# Side-chain swaps in a minibinder against a family 2 glycosyl transferase

The binder covers a surface of helices and adjoining loops, where nonpolar side chains lie among exposed backbone groups and charged residues. This surface belongs to a family 2 glycosyl transferase from Roseobacteraceae, and the sequence shown may be a single domain of it.

Target sequence: MKVGIVLGLHDSPLWITDQIRSIQDQSHTNWVMVIRDDGPKTETSALAQSSTQNDPRISYRCAEPAGFVVNFLMGLRDLPADCEAGAFSDQDDIWNRDKLARAVDALRDFGDRPALYCARRHVLTERGIVGDTLLYKRPPSFANALIENIAPGNTIVLNRAALDLARRTAPLASGVFAHDWWLYQLISGVGGTVIYDPEPVVQYRQHSQNILGAGEHGLTWLTNKLAVTKGLYRARIDQQTAALRAVYDRLTPENQTLLDCFCAARRAKGPLSRLRAMRRLPVRRQGTLSHLTFLTAVVCDYA

Starting minibinder, 71 residues: MTIIEKYIKALEEAAKDGYIKSEDFYKIGEKILKEAKTKEEKKEVIEAIIDLSFENDELAENGYYLFLKAL

All structures here are computer models, and the effects on binding are predicted from them rather than measured. Each step applies swaps to the parent sequence, meaning the best design so far, and is judged against it. Swapped residues always belong to the binder.

## Binder helices 3 and 4 at the target's C-terminal segment

Step 1 combines I50->T in helix 3 with E61->N in helix 4. I50 rests against target A297 and Y302, while E61 touches target L289 and S290 and hydrogen-bonds to the S290 backbone. The pair is predicted to be harmless but no improvement, so the parent sequence stays. In a shifted pose, T50 keeps only Y302 and N61 only the hydrogen bond. A new contact between binder I46 and target Y302 may help offset the losses.

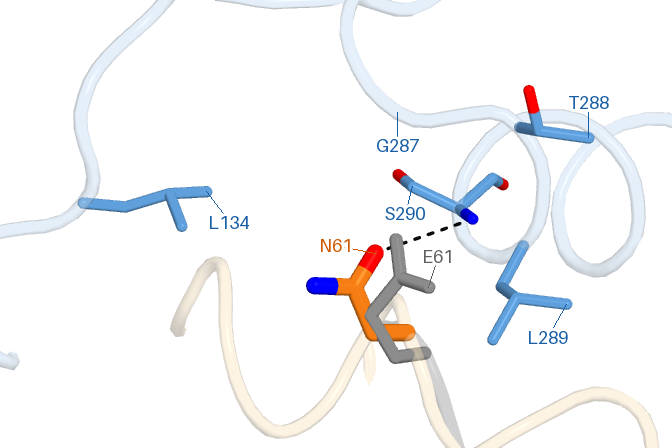
E61->N beside target L289 and S290, with the old side chain gray, the new one orange and target residues blue. The close-ups each come from a single predicted structure, whose polar contacts are dashed; the discussion ignores those that don't recur across predictions.

Step 2 makes I50->E, at the contact with target A297 and Y302, and Y65->F, at a helix 4 position with no steady partner. The change is predicted to be very harmful and is dropped. The binder no longer settles into a reliable pose, so new contacts cannot be assigned. The cost of burying a carboxylate against a largely nonpolar patch is a plausible cause, although Y65->F may contribute.

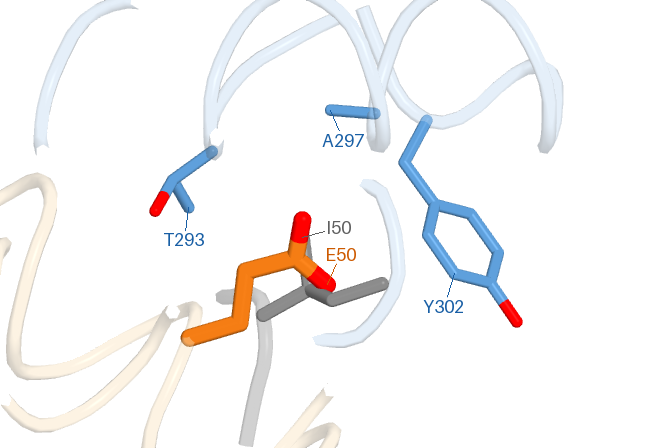
I50->E with target T293, A297 and Y302.

Step 3 alters helix 4 with E61->T and Y64->W. E61 meets target L289 and S290, and Y64 lies against target L292 and T293, with a backbone hydrogen bond to the latter. The predicted effect is neutral, and neither swap is kept. The pose moves, leaving T61 just grazing L289 and W64 grazing T293. Fresh contacts elsewhere, including binder E55 with target K225, may compensate.

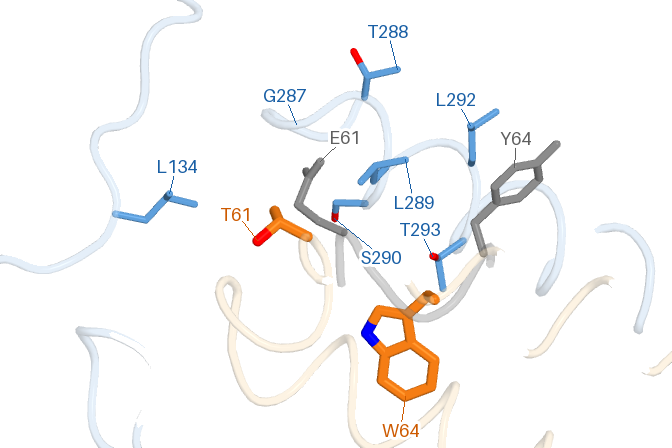
Y64->W and E61->T near target L289, S290, L292 and T293.

Step 4 places K43->R and I50->F in helix 3. K43 has no lasting contact, and I50 touches target A297 and Y302. Together the swaps are predicted to be very helpful, and both enter the parent sequence. F50 keeps the old partners and reaches target T293 and T296, while R43 gains a backbone hydrogen bond to Y302. The aromatic ring probably covers this helix face more fully, but its share of the gain cannot be separated from that of R43.

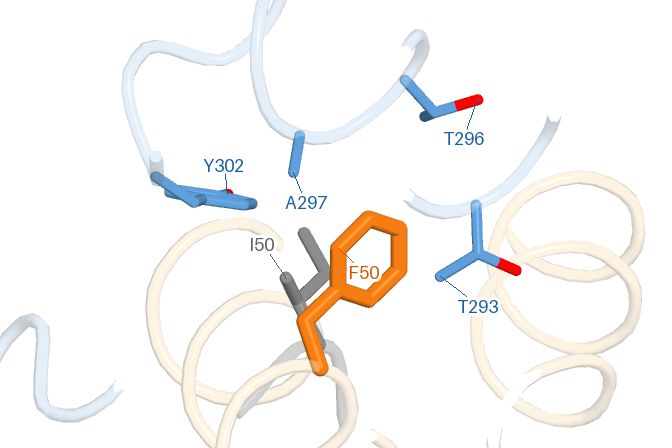
I50->F with target T293, T296, A297 and Y302.

## The rim of the interface and the patch around target Y302

Step 5 pairs I20->W, in a binder loop, with E44->Y in helix 3. I20 brushes target I211 and L212, and E44 forms a salt bridge with target K230. This variant is discarded, as its swaps are predicted to be very harmful. The binder shifts, W20 only skims target V123, and Y44 leans on K230 without pairing with its charge. The lost salt bridge may matter, as may lost nonpolar contacts such as binder L52 with target L226.

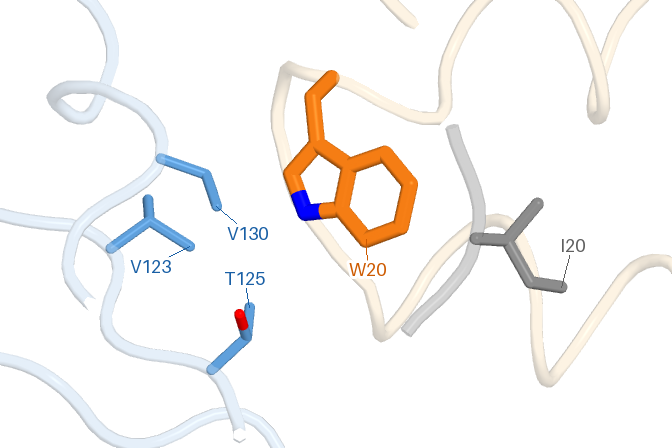
I20->W near target V123, T125 and V130, with the old binder laid onto the new pose.

Step 6 introduces S22->N in helix 2 and Y65->W in helix 4. S22 makes no steady contact, whereas Y65 now touches target L289. The prediction is again very harmful, and the parent sequence stands. N22 finds no partner and W65 still meets L289, so the local contacts do not explain the result. The effect may be indirect, since binder E44 loses its bridge to target K230 and binder L52 leaves target L226.

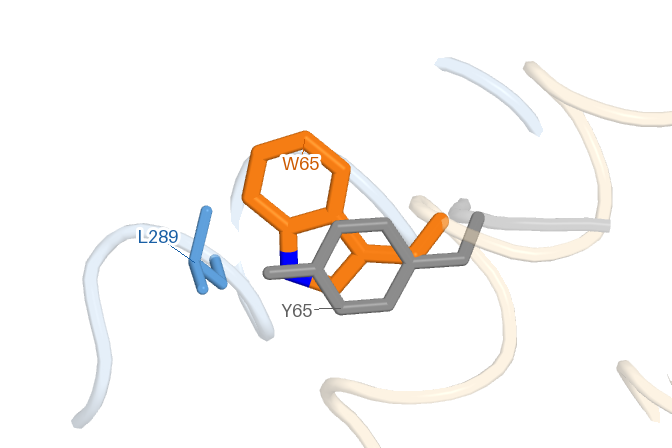
Y65->W beside target L289.

Step 7 joins Y7->R in helix 1 to F50->L. Y7 has no regular target partner, while F50 spans target T293, T296, A297 and Y302. Predicted to be very harmful, the pair is not retained. L50 reaches only A297 and Y302, R7 stays off the target, and the pose shifts, bringing binder R43 near the like charge of target R234. Reduced coverage need not be the cause, because R7 could also disturb how the binder's own helices fit together.

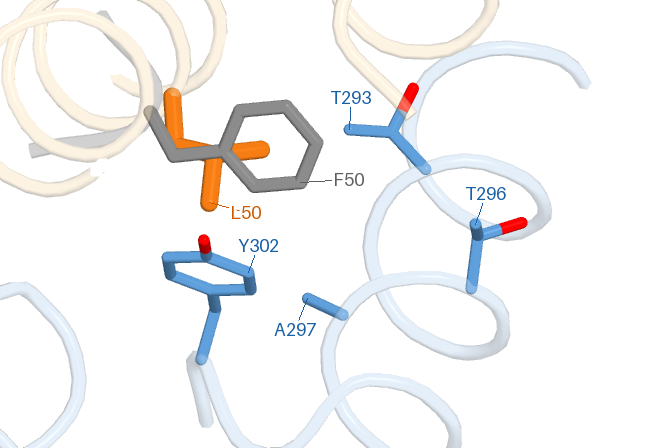
F50->L with target T293, T296, A297 and Y302.

Step 8 changes neighbours in helix 3, I46->L and E47->R. Both old residues touch target Y302, and E47 also has a salt bridge with target R234 and a hydrogen bond to the backbone of target G231. These swaps are predicted to be helpful and are carried forward. L46 only grazes Y302, while R47 lies along target K230, G231 and Y302. Arginine's long side chain may fit this loop well enough to outweigh the lost polar bonds, though neither swap is tested alone.

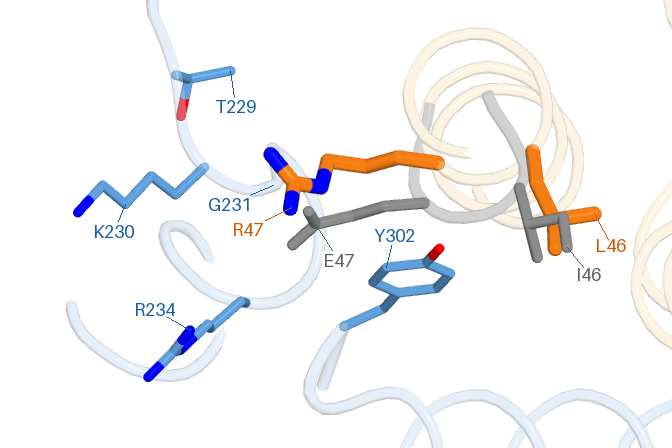
E47->R and I46->L near target K230, G231, R234 and Y302.

## Binder helix 4 beside target L292 and T293

Step 9 couples N56->Y, in the loop before helix 4, with Y64->L. N56 has no stable contact, and Y64 sits against target L292 and T293. The combination is predicted to be harmful and is set aside. In a shifted pose, Y56 lightly touches target I211, L212, H217 and G218, and L64 retains only L292. The bulkier loop residue may displace the binder without gaining a firm contact in return.

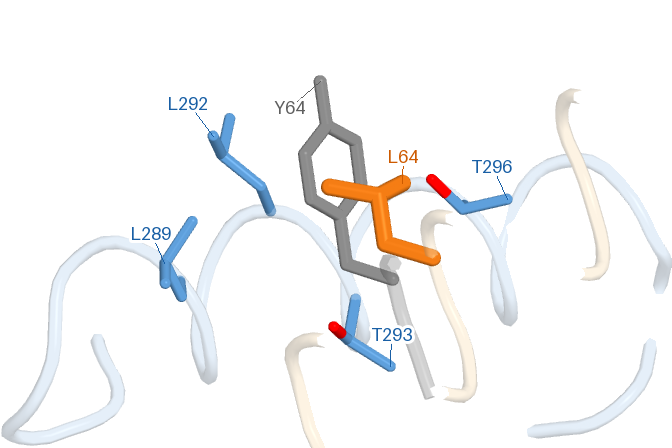
Y64->L with target L289, L292, T293 and T296.

Step 10 repeats Y64->L, at the contact with target L292 and T293, alongside S53->A, at a helix 3 position with no steady partner. Here the swaps are predicted to be harmless, and the parent sequence is unchanged. A53 stays off the target, while L64 preserves both partners and the backbone hydrogen bond. Leucine thus appears able to stand in for the ring, and a backbone bond requires no particular side chain.

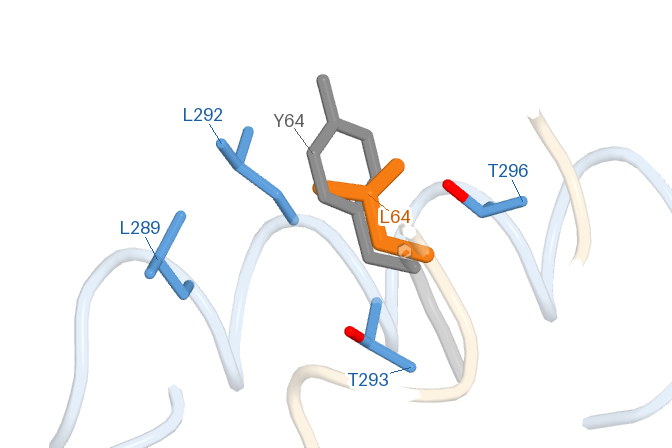
Y64->L near target L292 and T293.

Step 11 combines Y64->L with L71->N at the binder's C-terminus. Y64 meets target L292 and T293, and L71 has no steady contact. The predicted outcome is neutral, so nothing is carried forward. L64 touches T293, and N71 remains unengaged. Tolerance of leucine in both settings points to N56->Y as the likelier source of harm in step 9.

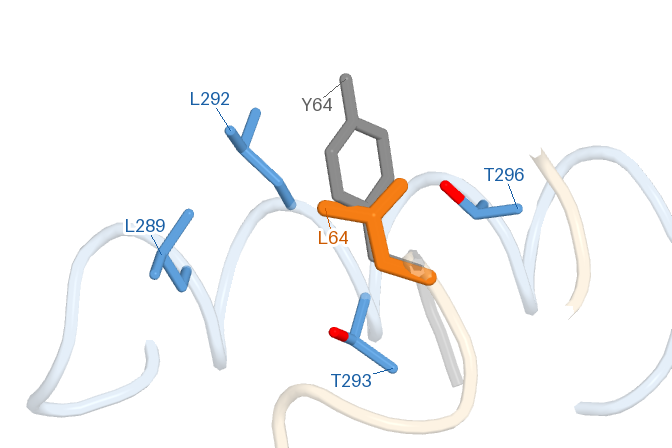
Y64->L among target L289, L292, T293 and T296.

## The central patch and its flanks

Step 12 makes F50->I and D51->N. F50 covers target T293, T296, A297 and Y302, while D51 touches target G231 and L232 and hydrogen-bonds to the backbone of target L232 and Y233. The pair is predicted to be harmless but is not adopted. I50 gives up T293 and T296, and N51 keeps the hydrogen bonds, which suggests that they need no negative charge. Unless N51 compensates for its loss, the ring at position 50 matters less in this parent sequence than steps 4 and 7 might imply.

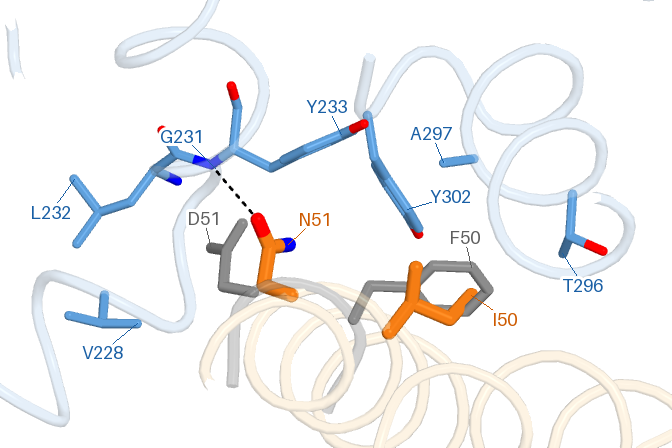
D51->N and F50->I with target G231, L232, Y233, A297 and Y302.

Step 13 puts D57->P and E58->Q at the start of helix 4. D57 touches and hydrogen-bonds to target Y136 but sits near the like charge of target E148, and E58 skims target D132, T133 and L134. The predicted effect is neutral, leaving the parent sequence in place. P57 rests on L134 and Y136, and Q58 keeps the same faint contacts. Proline is often tolerated in a helix's first turn, and nonpolar contact plus relief of repulsion may balance the lost hydrogen bond.

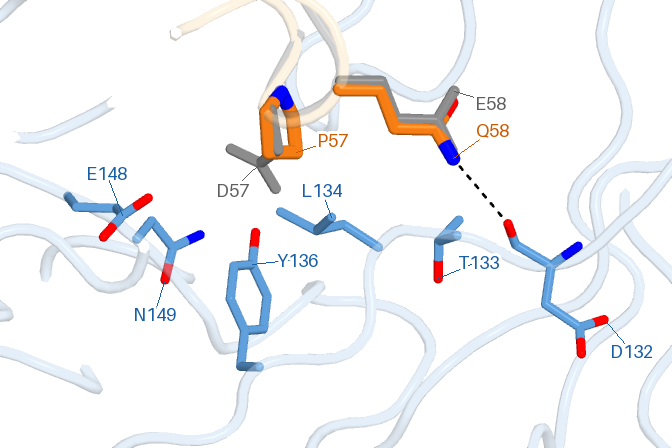
D57->P and E58->Q near target D132, T133, L134, Y136 and E148.

Step 14 pairs I8->E in helix 1 with L59->A in helix 4. I8 lies against target L219 and L226, and L59 brushes target L212. The swaps are predicted to be very harmful, and both are dropped. E8 meets target L226, A227 and V228 and hydrogen-bonds to the V228 backbone, while A59 has no steady partner. A charge on this nonpolar surface probably costs more than the new bond returns, although shortening L59 may also loosen the binder.

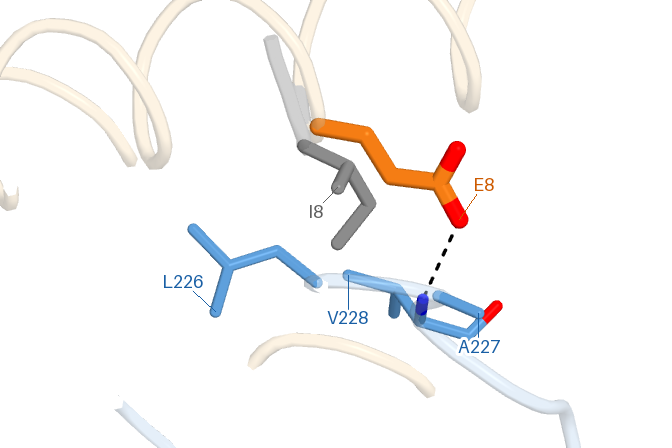
I8->E with target L226, A227 and V228, with the old binder laid onto the new pose.

## The whole interface

The best design comes from step 8. It carries K43->R, I46->L, E47->R and I50->F, and is predicted to bind far better than the starting design, with a confidently modelled interface.

Final sequence: MTIIEKYIKALEEAAKDGYIKSEDFYKIGEKILKEAKTKEEKREVLRAIFDLSFENDELAENGYYLFLKAL

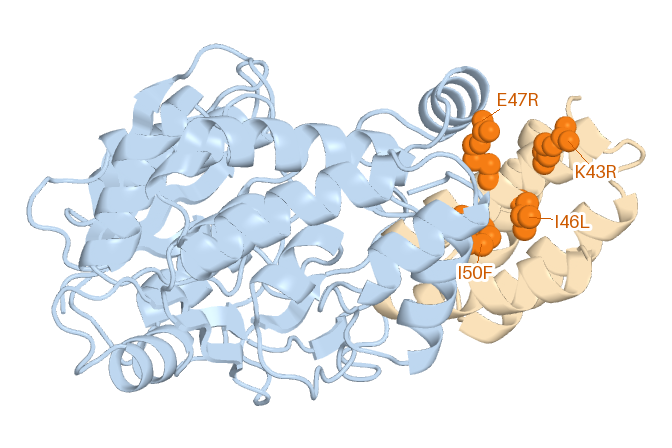
The final complex, with the target pale blue, the binder pale orange and side chains that differ from the start as orange spheres.

The predictions favor nonpolar coverage of the target's C-terminal helix by binder F50, F54, Y64 and F67, although F54 and F67 are never varied. Position 50 carries phenylalanine in the best design but accepts isoleucine alongside N51, and position 64 accepts leucine. Nearby, the models favor arginine at binder position 47, introduced together with L46, and a hydrogen-bond acceptor such as aspartate or asparagine at 51 for the backbone of target L232 and Y233. Nonpolar binder I8 and L52 cover target L226, and binder E55 pairs with target R236.

The predictions argue against glutamate at binder positions 8 and 50, and against the variants carrying R7 with L50, W20 with Y44, N22 with W65, or Y56 with L64. Because every swap comes with a partner, preferences at single positions remain inferences.